Mutations in a helical minibinder against a BetI-type repressor domain

We start with an 84-residue minibinder that lays two helices against its target, a BetI-type transcriptional repressor C-terminal domain-containing protein from a Pseudonocardiales bacterium.

Target sequence: MGARRRHAVAREAAFLDGLVDAQLEFIRQLPMHRREELAEALAVLVMLAQDHRYRAQGWISRRELRHRIGRALAGLDALLGVPGTAAAVLPQR

Starting binder: HKTADEILEELEEFLEKSFAEFRELLKIFGELVAIYVDRSGELSEEAKDELDLEIRENFKAIAKVVAEVFIETEKANEELKRLQ

In silico complex, binder last:
């Protein structure tokens, strides 16, 4: 039971490490003007993975983790979105 | 009410499905990037912009799978703690 749970957690961590490495390798192949926003987007995923570790350590609540996930996904929509994503660009301020 | 074994079994099944979906999305991501890089001299600016859109949408799909994994893993962890 405990070993099975630890195995699942270890698989998830290895999955996430592999994700970041694979996406970075592909992003690096793009010309510079195409990869800047994707690199910023990848940093959002890295920070989200860190928030998941904070939750696992008990440093943030389940509700706070869900809040951070929501903000991260909204930020990615804004960063990588197409003009038709309905994210209205409000006047700055 | 679920036993600890049932909770873990559901999580493991969910993770296997998510990992499979993730691997497919990464394969597509790499293919889109390869087309952009290898065929850029043959593509109109409109076609390059369409590939860029597909790459961005694929990235967002990958991010959604990551978020779903985190949410479901946390749900399973909380349920297991309640059984102790």
């Amino acid at each position: 039971m405990g070993a099975r749970r630890r195995h699942a957690v270890a698989r998830e961590a290895a999955f996430l490490d592999g994700l970041v490495d694979a996406q970075l390798e592909f992003i690096r192949q793009l010309p510079m003007h195409r990869r800047e926003e994707l690199a910023e987007a990848l940093a959002v995923l890295v920070m989200l993975a860190q928030d998941h570790r904070y939750r696992a350590q008990g440093w943030i609540s389940r509700r706070e983790l869900r809040h951070r996930i929501g903000r991260a996904l909204a930020g990615l929509d804004a960063l990588l979105g197409v003009p038709g994503t309905a994210a209205a660009v409000l006047p700055q301020r | 009410h679920k036993t600890a074994d049932e909770i873990l079994e559901e999580l493991e099944e969910f993770l296997e499905k998510s990992f499979a979906e993730f691997r497919e999305l990464l394969k597509i991501f790499g293919e889109l990037v390869a087309i952009y890089v290898d065929r850029s001299g043959e593509l109109s600016e409109e076609a390059k912009d369409e590939l860029d859109l597909e790459i961005r949408e694929n990235f967002k799909a990958i991010a959604k799978v990551v978020a779903e994994v985190f949410i479901e893993t946390e749900k399973a962890n909380e349920e297991l703690k309640r059984l102790q």

The binder's first helix runs along the target from M1 to R34, setting nonpolar side chains against target F15, L19, F26 and L30. The second helix comes back alongside it. There, binder F59 sits among target L38, A41, L42 and their neighbours, and binder F70 meets target L16, L48, A49 and H52. Salt bridges to target R4, R11, R34, E37, R55 and D77 complete the interface. All the structures here are models, and the effects on binding are computed from them rather than measured.

1. Our first candidate, A63F, is predicted to destabilize the complex severely. The alanine, on the second helix, only grazes target L45, L73 and L76. Phenylalanine presses against target V44, L45 and L76, while binder F59 loses target L45 and binder I71 loses target I69. Although new contacts form elsewhere, the ring probably crowds a spot where the helices need to lie close.

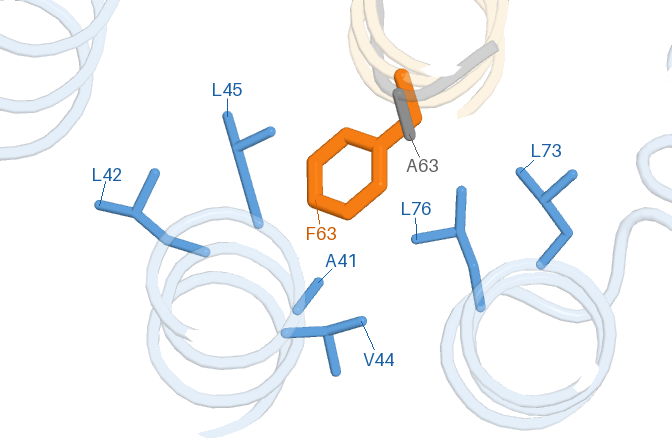
A63F near target V44, L45, L73 and L76, with the old side chain gray, the new one orange and target residues blue. Throughout, dashed lines are the polar contacts of just the one model drawn; the discussion ignores those that don't recur across predictions.

2. E9D/R56K is expected to enhance affinity and becomes the best design so far. On the first helix, E9 hardly engages target R4, whereas the shorter aspartate forms a salt bridge with it. On the second, lysine keeps the arginine's bridge to target E37 and its contact with target L80, though it lies near the positive target R34. The added bridge is a plausible explanation, but we cannot separate the two mutations.

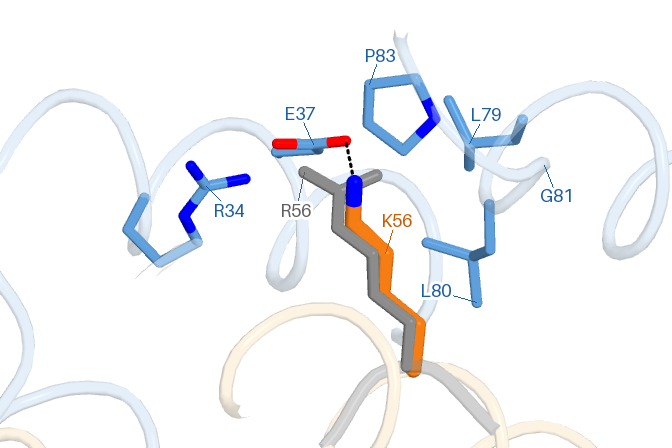
R56K with target R34, E37 and L80.

3. With that pair in place, L26T is predicted to reduce affinity. Leucine on the first helix rests against target A22 and F26. Threonine gives up this packing for a hydrogen bond to target Q23, and binder F59 loses target L76 and L80. In this setting, the polar contact apparently does not repay the lost packing.

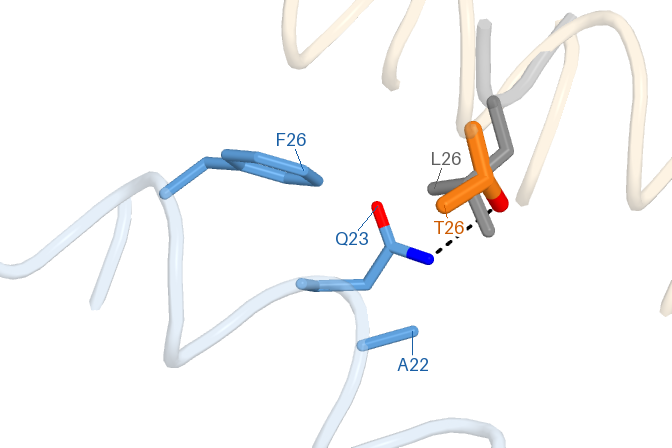
L26T beside target A22, Q23 and F26.

4. Next comes L53A/I55K, which is predicted to destabilize the complex greatly. Both positions are on the second helix, where L53 just brushes target V82 and I55 just brushes target L38. The candidate cannot be placed reliably on the target, so we have no new contacts to read. A charge near the nonpolar target L38 may be costly, though trimming binder L53 could also matter.

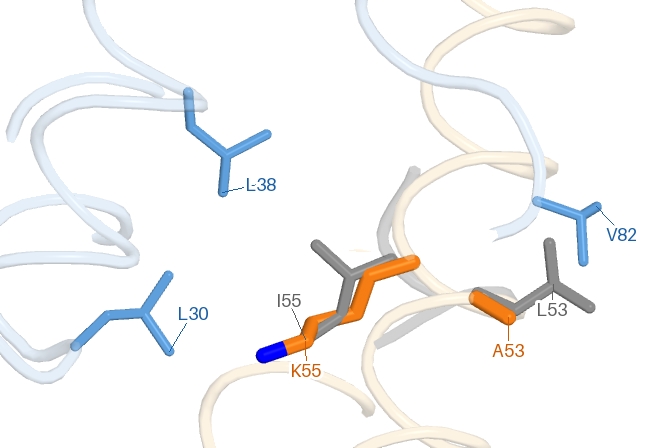
L53A/I55K laid onto the earlier design's pose, with target L30, L38 and V82.

5. For V33R, we expect sharply reduced affinity. The valine, late in the first helix, lies against target F26 and L30, and with arginine there the model finds no convincing arrangement. A long, charged side chain is probably a poor partner for this oily patch.

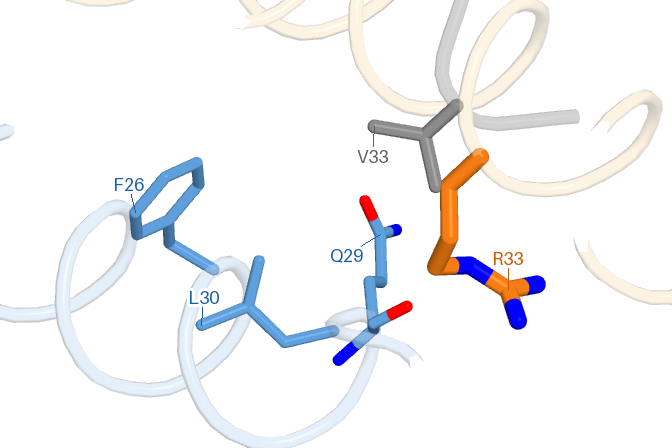
V33R with target F26, Q29 and L30.

6. F22Y/E78D is predicted to destabilize the complex. Tyrosine keeps the phenylalanine's contacts with target F15 and L19, but brings a hydroxyl to a nonpolar surface. Near the end of the second helix, aspartate bridges to target R62, where glutamate bridged to target R55. Either the hydroxyl or the shorter acid could be responsible.

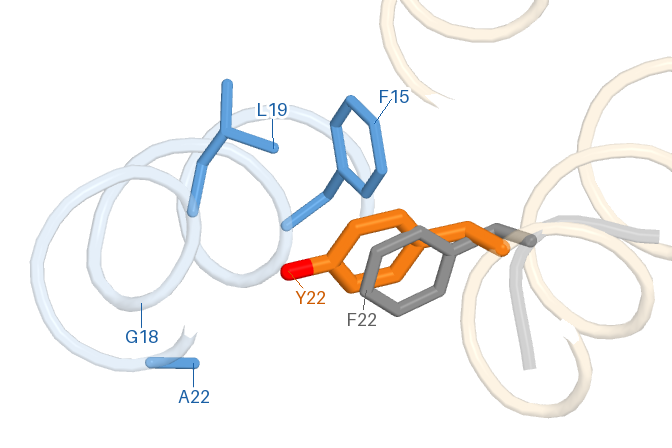
F22Y beside target F15, G18, L19 and A22.

7. The pair E12Q/F29M, both on the first helix, is expected to reduce affinity. Glutamine lacks the charge that let binder E12 form a salt bridge with target R4. Methionine still reaches target F26, but loses the ring's contact with target I27. Each mutation gives something up, so we cannot assign the loss to just one.

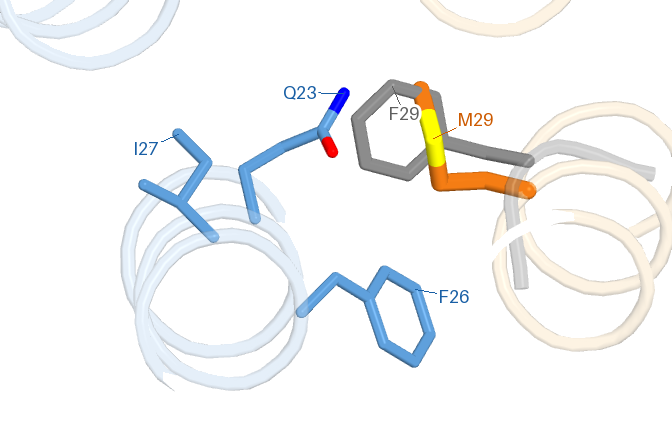
F29M with target Q23, F26 and I27.

8. With F59K, the prediction is a strongly destabilized complex. The phenylalanine fills a largely hydrophobic pocket lined by target Q23, L38, A41, L42, L45, L76 and L80. The lysine candidate has no dependable bound structure. It likely pays twice, by removing the ring and by asking a charge to leave water for a nonpolar site.

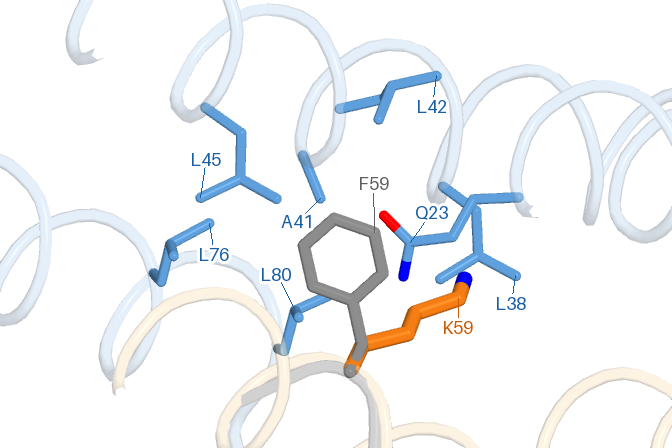
F59K laid onto the earlier design's pose, among target L38, A41, L42, L45, L76 and L80.

9. V33I is predicted to stabilize the complex, and we carry it forward. Isoleucine touches the same target residues as valine, F26 and L30, and its extra carbon may fill the patch more snugly. Binder D52 also no longer sits close to the like-charged target E37, which could ease some repulsion.

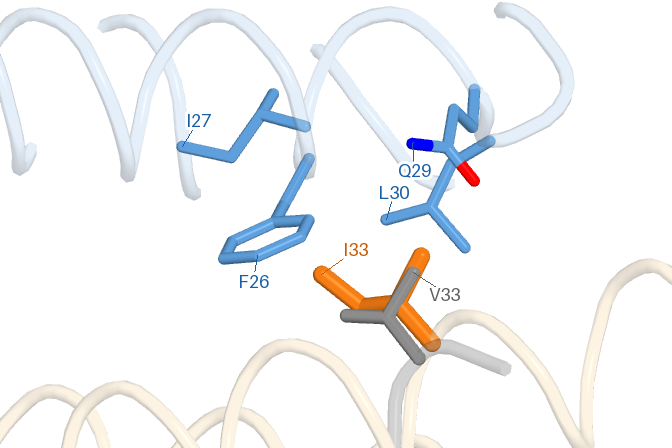
V33I with target F26, I27, Q29 and L30.

10. D5N leaves the expected affinity about the same and is not kept. At the start of the first helix, a salt bridge to target R4 becomes a hydrogen bond, and asparagine also touches target M1. The exchange seems roughly even.

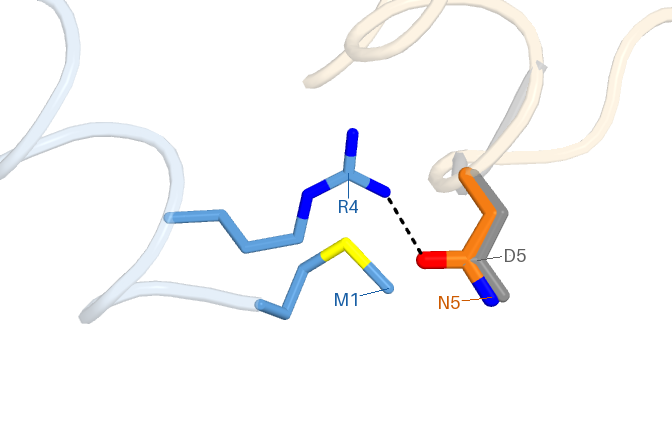
D5N beside target M1 and R4.

11. Now take L26S/I33V, which is expected to reduce affinity greatly. Leucine here touches target L19, A22, Q23 and F26, while serine offers just a hydrogen bond to target Q23. Valine keeps target L30 but trades target F26 for Q29, and binder F59 loses target Q23 and L76. Shrinking both side chains may leave the first helix poorly seated.

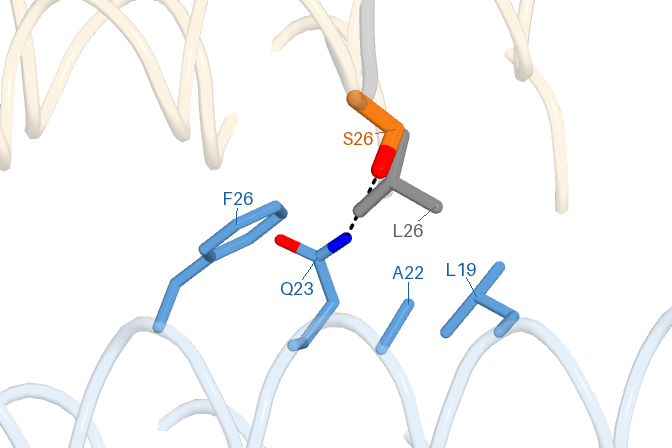
L26S with target L19, A22, Q23 and F26.

12. F22L/L26S is predicted to stabilize the complex, making it the best design so far. Serine again exchanges leucine's packing for a hydrogen bond to target Q23. This time binder I33 stays, and L22 keeps the phenylalanine's contacts with target F15 and L19. Binder F29 gains target L38, and binder F19 gains target E12. Perhaps the smaller residue at 22 lets the helix settle in a way that suits serine.

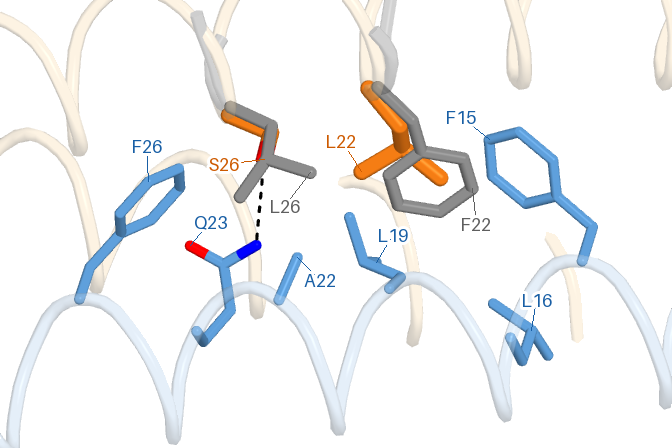
F22L/L26S with target F15, L19, A22, Q23 and F26.

13. On that design, K64E makes little difference to predicted stability, so lysine stays. It sits on the second helix, scarcely reaching target L73. Glutamate touches target V89 instead, and binder E57 gains target V82, but contacts with target L80 and L65 are lost elsewhere. These shifts may cancel.

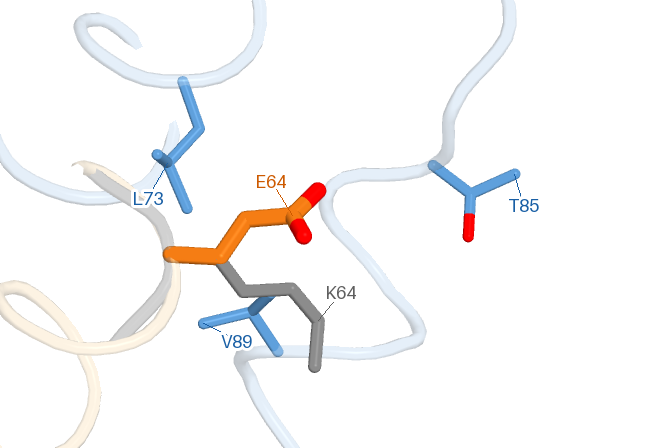
K64E near target L73, T85 and V89.

14. I55M/K64E is expected to leave affinity essentially unchanged, and neither mutation is kept. Methionine touches target L30 where isoleucine touched target L38. The glutamate now lies near the like-charged target D77, and binder D52 loses its bridge to target R34. The contacts do not explain why this costs so little.

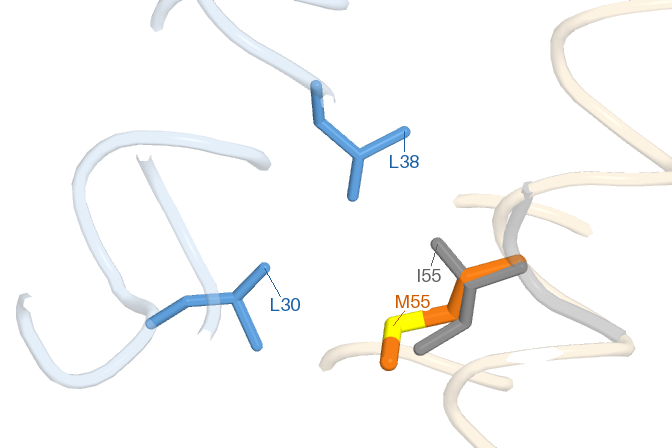
I55M with target L30 and L38.

15. Predicted stability holds about level with L53M/K60L, which we set aside. Neither side chain at binder position 53 makes a lasting contact with the target. At 60, lysine's salt bridge to target D77 and its packing against target L80 and G81 give way to a leucine contact with target L76. Nonpolar packing may compensate for the lost charge pair.

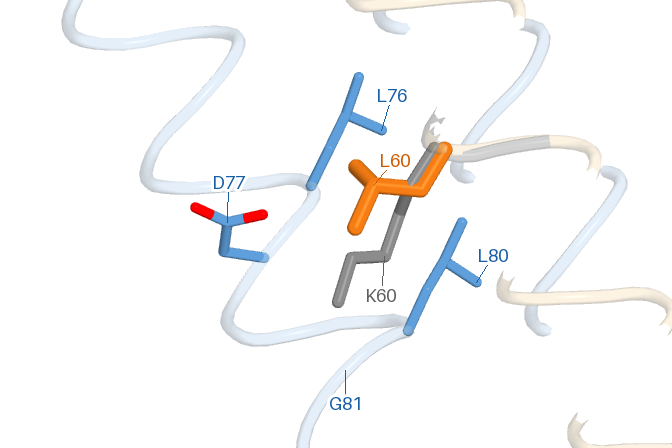
K60L beside target L76, D77, L80 and G81.

16. I33V alone has no clear effect on expected affinity, so isoleucine remains. Valine keeps target F26 and L30 and adds target Q29, while binder F29 loses target L38. Isoleucine's earlier advantage thus seems to depend on its surroundings. Notice also that this candidate differs from candidate 11 only in having leucine at 22, and fares much better. That points to L22 as what makes S26 workable.

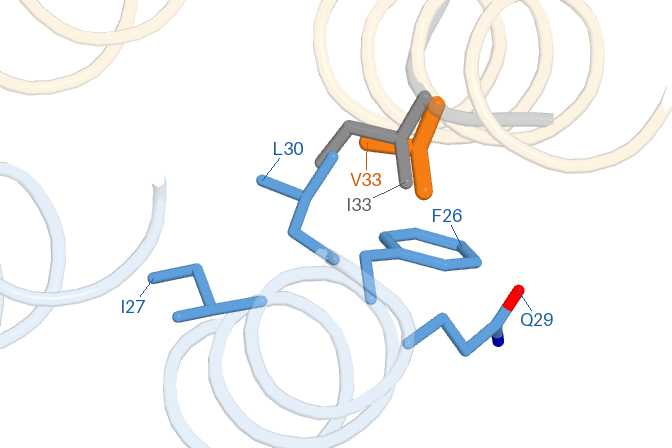
I33V with target F26, I27, Q29 and L30.

17. D9Q/R23L is predicted neither to stabilize nor to destabilize the complex appreciably, and is not carried forward. Glutamine replaces the salt bridge to target R4 with a hydrogen bond, and leucine leans on target F15 as arginine did. Both first-helix positions keep their partners, which may be enough.

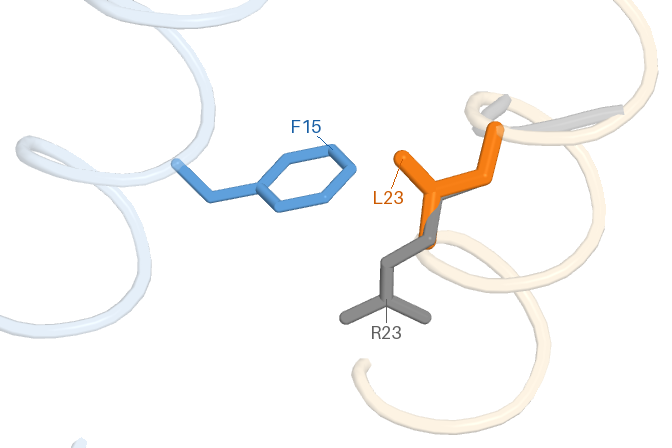
R23L beside target F15.

18. I55M by itself leaves predicted affinity much as it was, and we keep isoleucine. The side chain again moves its contact from target L38 to L30, and binder I33 gains target Q29. Either nonpolar residue appears to serve here.

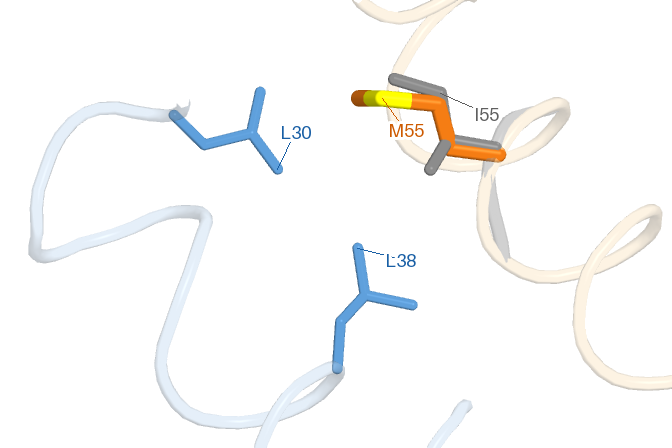
I55M near target L30 and L38.

The best design overall is candidate 12, which carries E9D/F22L/L26S/V33I/R56K and is predicted to form a far more stable complex than the starting binder.

Final binder: HKTADEILDELEEFLEKSFAELRELSKIFGELIAIYVDRSGELSEEAKDELDLEIKENFKAIAKVVAEVFIETEKANEELKRLQ

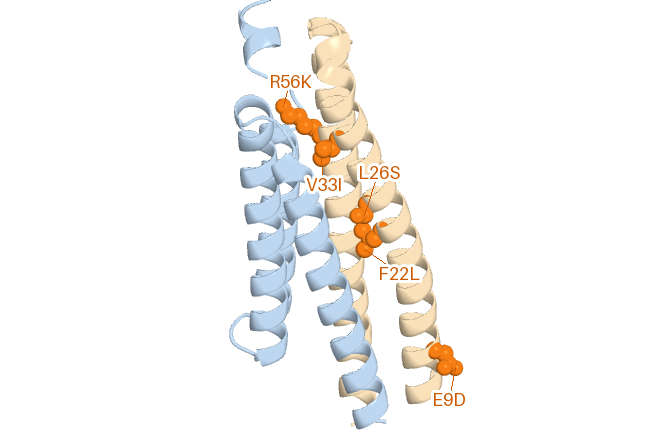
The whole final complex, with the target pale blue, the binder pale orange and the side chains that differ from the start as orange spheres.

So what does this target want from a binder? The predictions favor a closely fitted nonpolar core. On the second helix, that means F59 in the pocket around target L38, A41 and L42, a small residue at 63, and isoleucine or methionine at 55. Binder Y36 and F70 also pack extensively, though no candidate tests them.

On the first helix, the predictions favor isoleucine at 33 against target F26 and L30, with valine comparable in the final setting. They favor leucine at 22 together with serine at 26, which hydrogen-bonds to target Q23. Binder F29 and E12 look worth keeping, although they are only changed together.

Around the core, the favored design sets acidic residues against target R4, R34 and R55, and lysines against target E37 and D77. Some of these pairs look flexible: binder positions 5 and 9 accept neutral hydrogen-bonding side chains, and 60 accepts leucine. The changes to avoid, by these predictions, are a bulky ring at 63, a positive charge at 33, 59 or possibly 55, and a small polar residue at 26 while 22 is still phenylalanine.